# Nanobody changes at the surface of a GIY-YIG nuclease

This site on a bacterial GIY-YIG nuclease family protein mixes aliphatic side chains and a tryptophan with charged groups, spread over strands, helices and loops. A binder has to cover the greasy surface while leaving polar groups either paired or open to water.

Target sequence: MDGGLYLLLLRLDEPEEITVGRLGRFEFPSGYYIYVGRAKRGLYSRAARHRRGSKRPRWHIDYLRERADWVGVEVRFGQDGECELARKVAELPGAEELVPGFGSSDCGCRTHLFYFRKLPWEEM

Starting nanobody (VHH): QVQLQESGGGLVQAGGSLRLSCAASGNVSNPNHMGWYRQAPGKEREFVAGIMGDIIFYADSVKGRFTISRDNAKNTVYLQMNSLKPEDTAVYYCAAYITSTRRSYWGQGTQVTVSS

Predicted complex (target, then binder):
């Protein structure tokens, strides 16, 4: 009822090697990351939880969030279609899929995390 | 030559509203990817809000108060600023990636001053 889709915009200032739960160990270059997620309930509470820097990991995104700075968020109250939204992000200029399976265990998408060396308007 | 121009800045009392506009000139396609930034005296330029196609992001400091929107018919992006606070005082800049030129552009800025 009070759920929906959300996108997180994060920034990593320096390259980091991060172990993402059981998914594996990956190199994360410096730059921007957009993460697509869904909350069945409590959309604003979920976004607030992701905003917090230090917490016990529950999801793949938590491992990245511990290292990356929070830039911004979009919430889409009452919407569904997580994979469709992820596909739209994948089509943005400069989007790269560095970590297959990131945040996509609940759907058929390849990944819900997208890397950008720079935001589109910064220099493309 | 493509140019971006901000407008709609000015002086407003705390709690008030302003609507900024960012228009692209030069007979180019609508900018699909635009960001708003602001810079207060003595501070670094900071991200305010951005729109990438249909995807929108807001900085924490403005979330719930500012709304970014696009009017493709007018080739213009807007920033509706409500519940303004003195700390919102800054020069506001828009930046856009223009697909037809495959380049990014920045506007010259518009002053927003919020008095207490």
């Amino acid at each position: 009822m009070d759920g929906g889709l959300y996108l997180l915009l994060l920034r990593l200032d320096e390259p980091e090697e991060i172990t993402v739960g059981r998914l594996g160990r990956f190199e994360f270059p410096s730059g921007y990351y957009i993460y697509v997620g869904r909350a069945k309930r409590g959309l604003y509470s979920r976004a607030a939880r992701h905003r917090r820097g230090s917490k016990r990991p529950r999801w793949h995104i938590d491992y990245l969030r511990e290292r990356a700075d929070w830039v911004g968020v979009e919430v889409r109250f009452g919407q569904d279609g997580e994979c469709e939204l992820a596909r739209k992000v994948a089509e943005l200029p400069g989007a790269e899929e560095l970590v297959p399976g990131f945040g996509s265990s609940d759907c058929g998408c390849r990944t819900h995390l997208f890397y950008f060396r720079k935001l589109p308007w910064e220099e493309m | 030559q493509v140019q971006l121009q901000e407008s709609g800045g000015g002086l407003v009392q705390a709690g008030g509203s302003l609507r900024l506009s960012c228009a692209a000139s030069g007979n180019v396609s609508n900018p699909n990817h635009m960001g708003w930034y602001r810079q207060a005296p003595g501070k670094e330029r900071e991200f305010v809000a951005g729109i990438m196609g249909d995807i929108i992001f807001y900085a924490d400091s403005v979330k719930g108060r500012f709304t970014i929107s696009r009017d493709n018919a007018k080739n213009t992006v807007y920033l509706q600023m409500n519940s303004l606070k003195p700390e919102d005082t800054a020069v506001y800049y828009c930046a856009a990636y223009i697909t037809s030129t495959r380049r990014s552009y920045w506007g010259q800025g518009t002053q927003v001053t919020v008095s207490s």

All structures and binding effects here are computed predictions, not measurements. Numbering is sequential along each chain and follows no antibody scheme. Each trial modifies the parent sequence, meaning the best design so far, and is compared with it.

## Trial 1: F57L and A96V

Binder Phe57 in CDR2 rests on target Leu7, Leu8, Leu9, Ile34 and Val73, while Ala96 in CDR3 grazes target Trp121. Checked in silico, the pair looks like a major downgrade. No reliable binding arrangement emerges. Leucine may underfill the ring's space, but its effect cannot be separated from valine's.

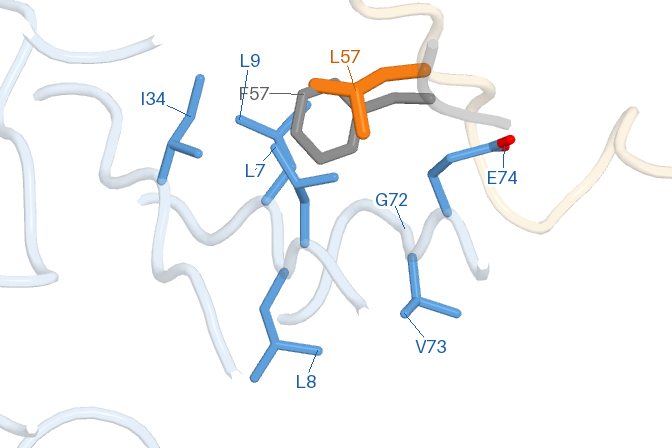
F57L near target Leu7, Leu9 and Val73, with the old side chain gray, the new one orange and target residues blue. Each close-up shows one of several predicted models, with close polar atoms joined by dashes; the text follows the consensus of the predictions, so the two can differ.

## Trial 2: F57W and Y97M

Binder Phe57 covers the target's strand patch, and Tyr97 in CDR3 meets target Pro120 and Met124. These changes are likely a setback. Trp57 keeps the patch and adds target Gly72, Met97 trades target Met124 for Pro93, and binder Lys63 loses its contact with target Val73. The larger ring may shift neighboring residues, though either change could be responsible.

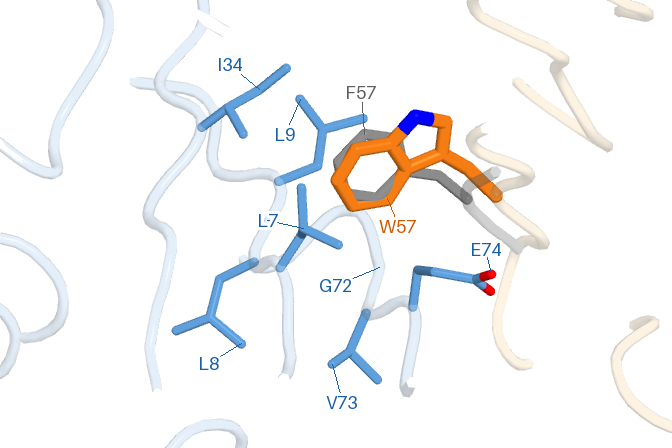
F57W beside target Leu7, Ile34, Gly72 and Val73.

## Trial 3: I55V, A95L and Y97V

Binder Ile55 touches target Leu7, Ala95 touches target Trp121, and Tyr97 touches target Pro120 and Met124. Predicted binding is sharply diminished. The nanobody cannot be placed with confidence, so crowding by Leu95 and lost packing from the smaller valines remain guesses.

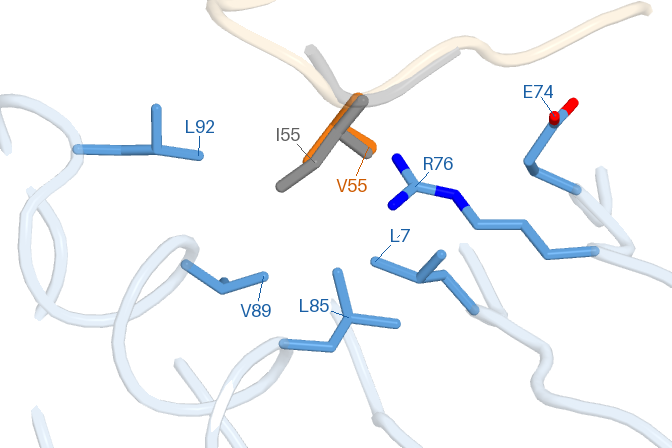
I55V near target Leu7, Leu85 and Val89.

## Trial 4: H33M and I55M

His33 in CDR1 lies against target Pro93 and Pro120, and binder Ile55 against target Leu7. The prediction makes this pair a heavy loser for binding. No dependable complex results, perhaps because flexible methionines fit less snugly than a ring and a branched chain.

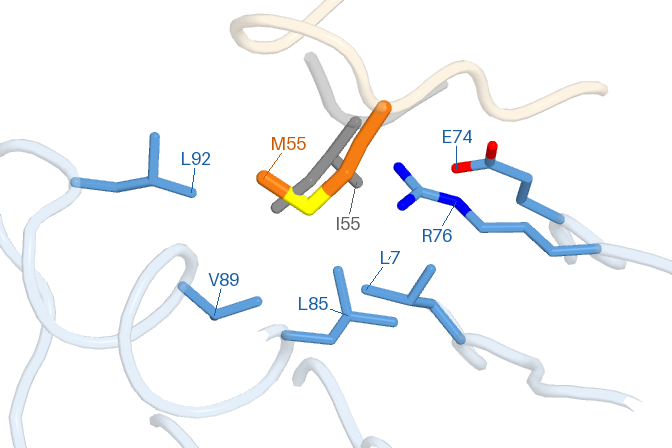
I55M near target Leu7, Leu85 and Leu92.

## Trial 5: G35Y, I55V and I56E

Binder Gly35 skims target Trp121, Ile55 contacts target Leu7, and Ile56 makes a backbone hydrogen bond to target Glu74. As modeled, the changes appear to impair binding severely. The geometry is unresolved, though tyrosine may be too bulky for the space beside the tryptophan.

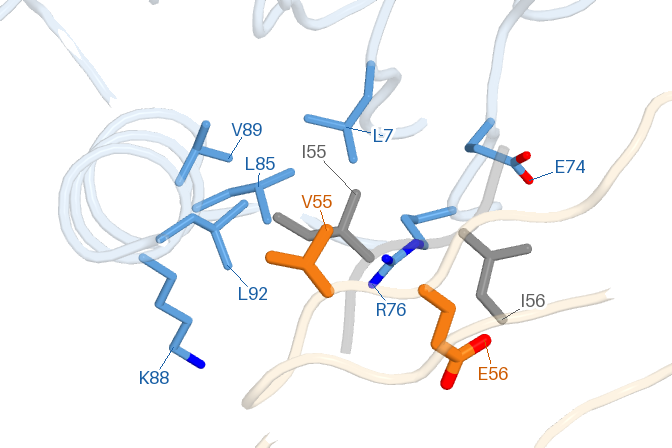
I55V and I56E with target Leu7, Glu74 and Arg76.

## Trial 6: D54I and I55T

Binder Asp54 forms a salt bridge with target Lys88 and a backbone hydrogen bond to target Arg76, while Ile55 meets target Leu7. In silico, this looks like a steep downgrade. No convincing placement is found. Losing the charge at 54 and some hydrophobic surface at 55 could both contribute.

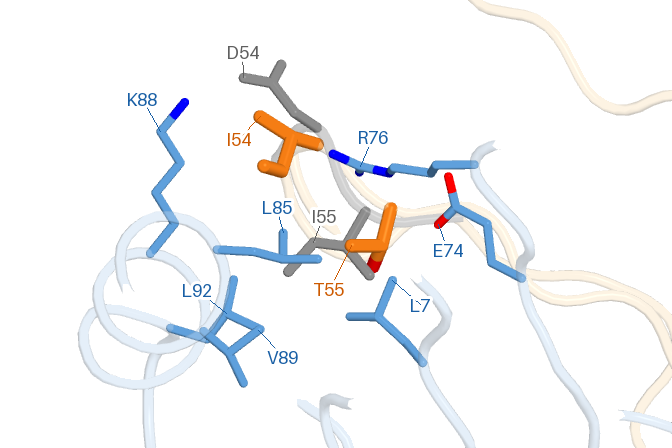
D54I and I55T with target Leu7, Arg76 and Lys88.

## Trial 7: M52Q and I56T

Binder Met52 nestles among target Ile34, Leu92, Pro120 and Trp121, and Ile56 has its backbone bond to target Glu74. The pair is likely a major setback. The modeled complex is too uncertain to read, but burying glutamine's amide among nonpolar groups is plausibly costly.

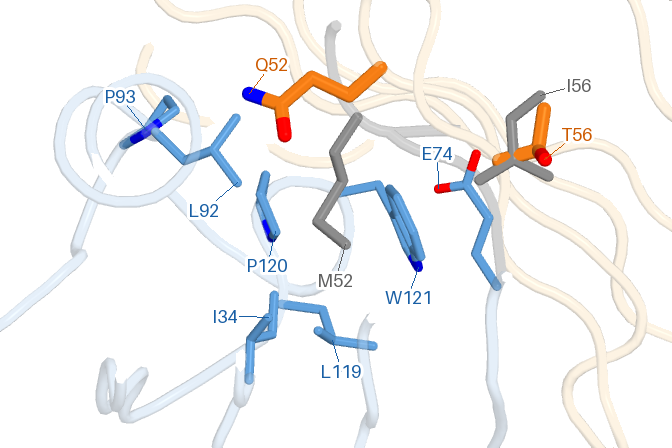
M52Q and I56T, overlaid on the parent's pose, with target Ile34, Glu74 and Trp121.

## Trial 8: G35I and I55E

Binder Gly35 lightly touches target Trp121, and Ile55 leans on target Leu7. Computed binding is greatly reduced. No clear arrangement emerges. Isoleucine may crowd the tryptophan, and glutamate may put a charge in greasy surroundings.

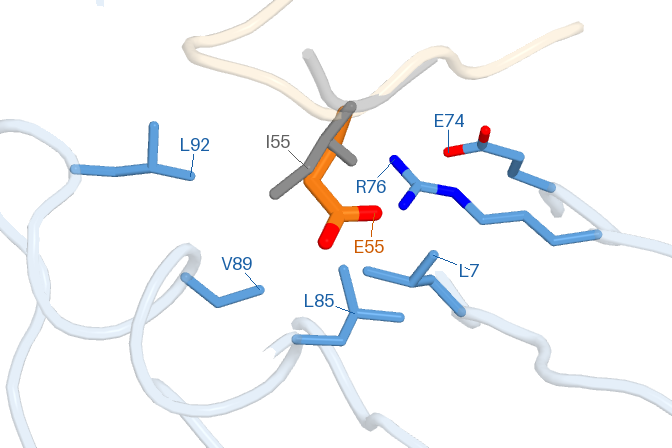
I55E, overlaid on the parent's pose, near target Leu7 and Leu85.

## Trial 9: H33I and I55L

Binder His33 contacts target Pro93 and Pro120, and Ile55 contacts target Leu7. This pair comes out as a big loser for predicted binding. There is no trustworthy structure to explain why. Leucine preserves hydrophobicity, so altered branching or loss of the histidine may matter.

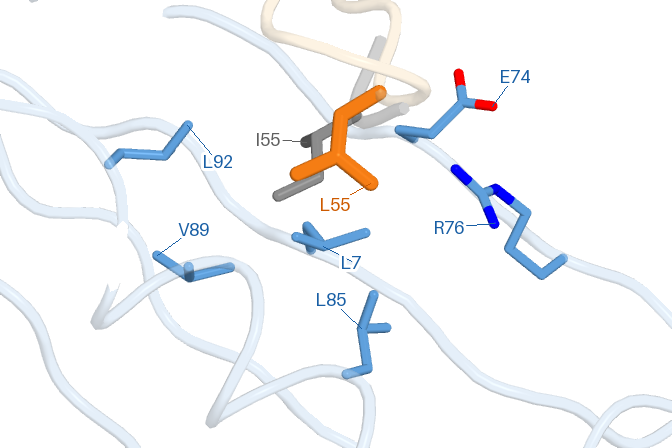
I55L beside target Leu7, Leu85 and Val89.

## Trial 10: I51F, D54G and S104D

Binder Ile51 grazes target Trp121, and Asp54 engages target Arg76 and Lys88. Ser104 in CDR3 touches target Trp121 and hydrogen-bonds to the target backbone there and at Pro120. In the model, the changes appear to weaken binding drastically. Contacts cannot be assigned, but Gly54 has no charge to pair, and target Glu122 and Glu123 might repel Asp104.

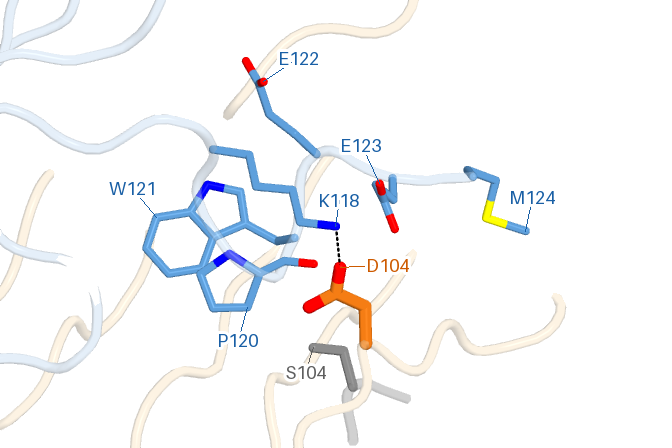
S104D near target Trp121, Glu122 and Glu123.

## Trial 11: G35A and M52L

Binder Gly35 scarcely reaches target Trp121, while Met52 contacts target Ile34, Leu92, Pro120 and Trp121. Checked computationally, the pair looks like an upgrade, and both changes enter the parent sequence.

Ala35 now presses against the tryptophan, and Leu52 keeps methionine's partners except target Ile34. Binder Ser104 trades its bond to the target backbone at Pro120 for one at Glu123, and binder Trp106 gains one at Trp121. Alanine's methyl may fill a small gap, although neither change is tested alone.

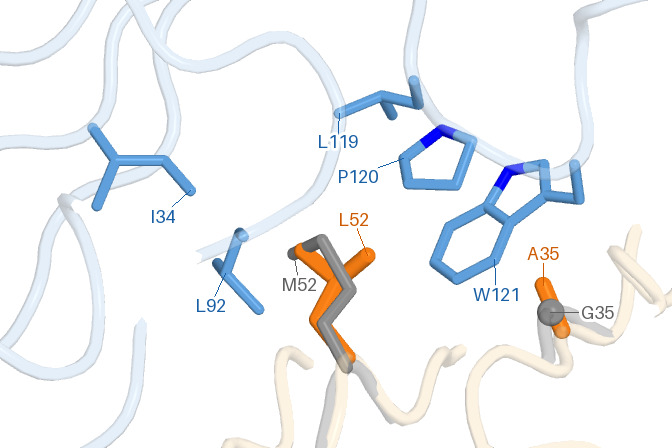
G35A and M52L with target Leu92, Pro120 and Trp121.

## Trial 12: A59S and S104T

Binder Ala59 brushes target Val71, and Ser104 bonds to the target backbone at Trp121 and Glu123. These changes are likely a step back. Ser59 stays marginal, while Thr104 replaces those bonds with one to target Pro120. Target Trp121 gains contact with binder Phe47 but loses binder Ala95 and the bond from Trp106. Threonine's extra methyl may disturb the local fit.

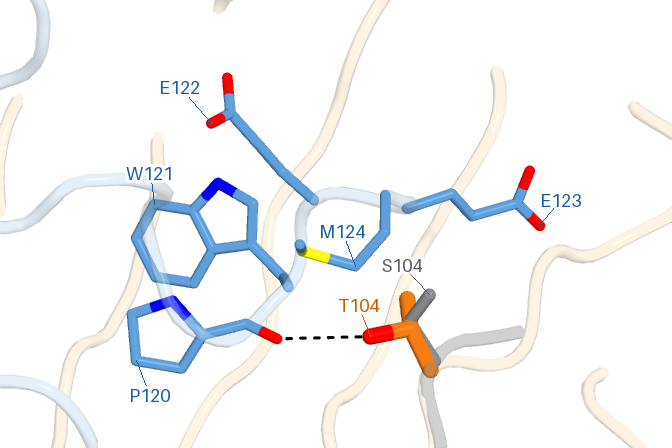
S104T beside target Pro120, Trp121 and Glu123.

## Trial 13: H33V and A96M

Binder His33 now contacts target Pro93, Pro120 and Trp121, the last of which binder Ala96 only grazes. Predicted binding falls steeply. No credible complex is available to explain this, though valine may be too short to span the prolines.

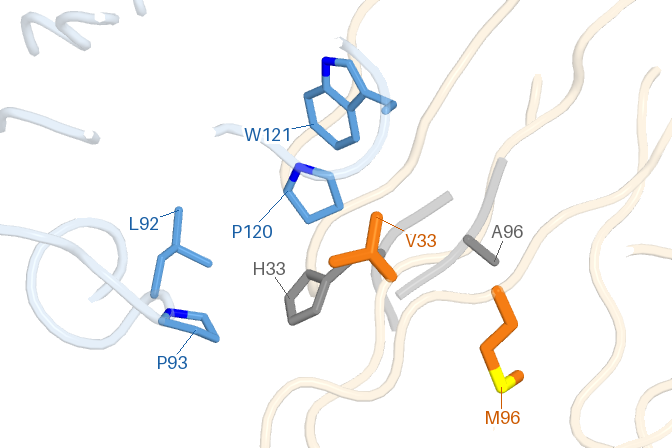
H33V and A96M with target Pro93, Pro120 and Trp121.

## Trial 14: P31I, M34A and I51V

Binder Pro31 has no consistent target contact, and binder Met34 and Ile51 only skim target Trp121. The prediction makes this set a winner for binding, and all three join the parent sequence. The new residues stay just as peripheral, and binder Ile56 and Trp106 lose their hydrogen bonds to the target. The contacts do not explain the gain.

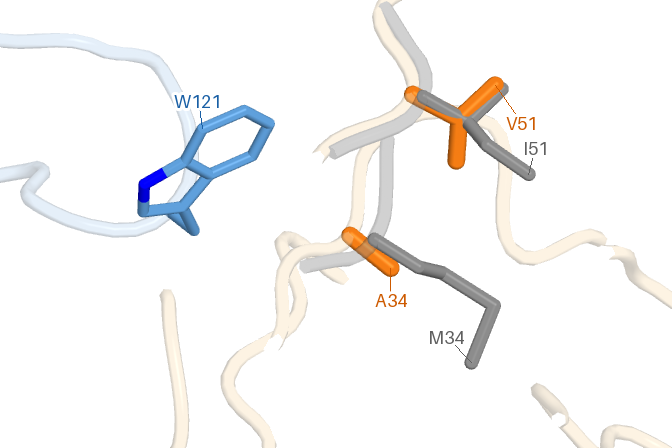
M34A and I51V near target Trp121.

## Trial 15: Y58S and Y97R

Binder Tyr58 shares a backbone-to-backbone hydrogen bond with target Val73, and Tyr97 rests on target Pro120 and Glu123. As modeled, the pair appears to enhance binding, and both changes are carried forward.

Ser58 loses that bond, while Arg97 lies against target Pro93 and Pro120. Binder Phe47 gains target Trp121, binder Ile56 and Ser104 regain bonds to target Glu74 and Pro120 respectively, and binder Ile55 loses target Val89. Arginine shows no salt bridge, so the benefit may come from packing and a wider resettling of the interface.

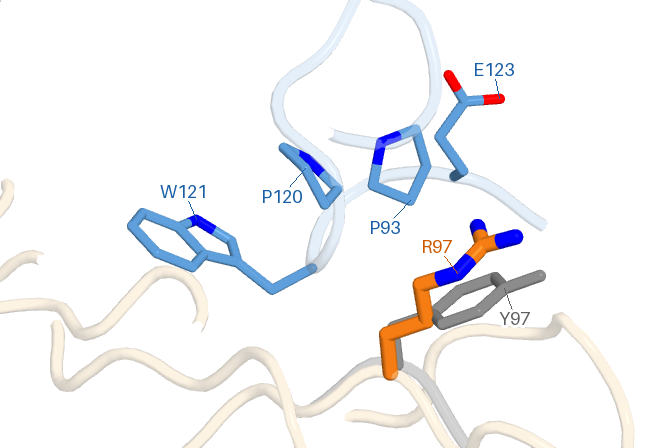
Y97R with target Pro93, Pro120 and Glu123.

## Trial 16: F57L and R103I

Binder Phe57 covers target Leu7, Leu8, Leu9, Ile34 and Val73, while Arg103 hardly reaches target Glu123. In silico, this looks like a downgrade. Leu57 loses target Leu8 and Ile34, and Ile103 remains peripheral. Poorer coverage of the strand patch is the likelier cause.

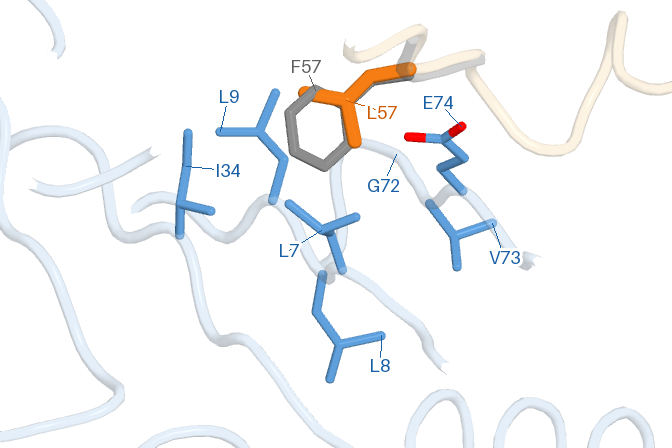
F57L beside target Leu8, Leu9, Ile34 and Val73.

## Trial 17: H33F, F57Y and S58M

Binder His33 meets the two target prolines, Phe57 fills the strand patch, and Ser58 skims target Val71, Gly72 and Val73. The set is likely a severe setback. The nanobody's placement is uncertain. Burying tyrosine's hydroxyl could be costly, as could the added bulk at the other positions.

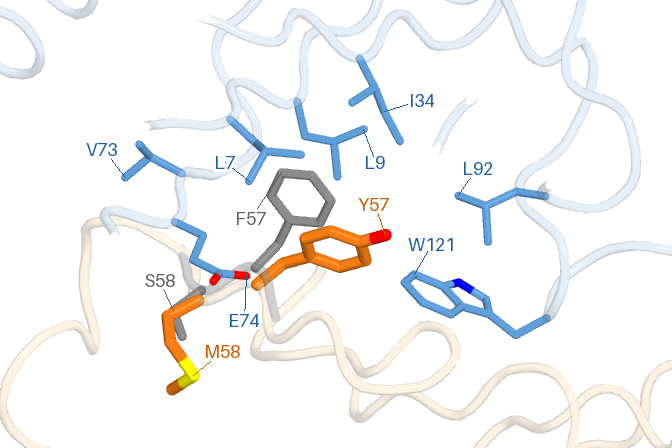
F57Y and S58M, overlaid on the parent's pose, near target Leu7, Ile34 and Val73.

## Trial 18: L52M, D54E and R97Y

Binder Leu52 contacts target Leu92, Pro120 and Trp121, Asp54 forms salt bridges with target Arg76 and Lys88, and Arg97 spans the target prolines. Predicted binding is diminished. Met52 adds target Ile34 and Leu119, but Glu54 keeps only its backbone bond, Tyr97 makes just glancing contact, and binder Ser104 loses target Glu122. The lost charge pairing and packing may outweigh methionine's extra reach.

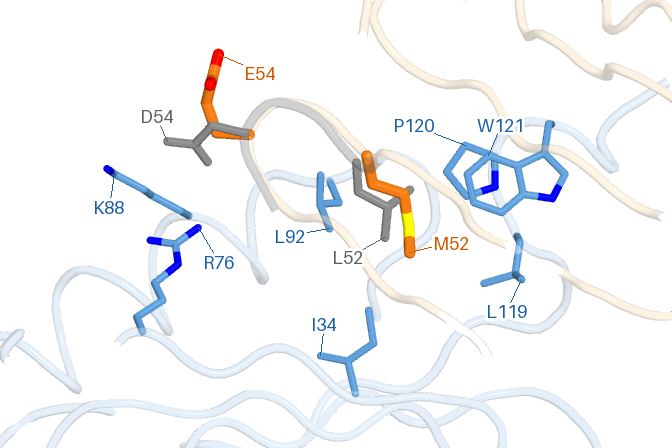
L52M and D54E with target Ile34, Arg76, Lys88 and Trp121.

## The resulting design

The best design comes from trial 15 and carries P31I, M34A, G35A, I51V, M52L, Y58S and Y97R. It is predicted to bind far better than the starting nanobody, with a confidently modeled interface.

Final sequence: QVQLQESGGGLVQAGGSLRLSCAASGNVSNINHAAWYRQAPGKEREFVAGVLGDIIFSADSVKGRFTISRDNAKNTVYLQMNSLKPEDTAVYYCAARITSTRRSYWGQGTQVTVSS

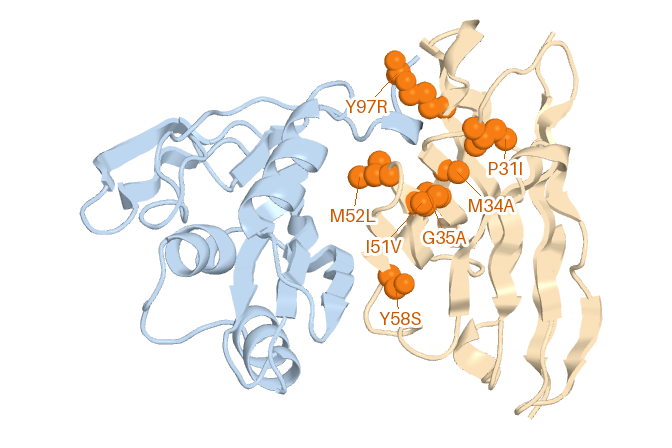
The whole complex, with the target pale blue, the binder pale orange and side chains that differ from the start as orange spheres.

## What the predictions favor

Because every trial combines changes, preferences at single positions are inferences. On the target's strand patch and neighboring nonpolar surface, the predictions favor a hydrophobic CDR2 with Phe57, Ile55 and Leu52. Around target Trp121, they favor small binder residues at Ala35, Ala95 and Ser104, flanked by aromatic Tyr37 and Phe47. Binder His33 and Arg97 cover target Pro93 and Pro120.

Polar contacts complete the modeled interface. Binder Asp54 pairs with target Arg76 and Lys88, binder Asp60 pairs with target Arg51, and binder Ser104 hydrogen-bonds to the target backbone near its C terminus.

The predictions disfavor designs that put bulky residues at binder position 35 or 95, put polar ones at 52 or 55, or replace His33, Asp54, Ile55, Phe57 or Ser104, even with close chemical relatives.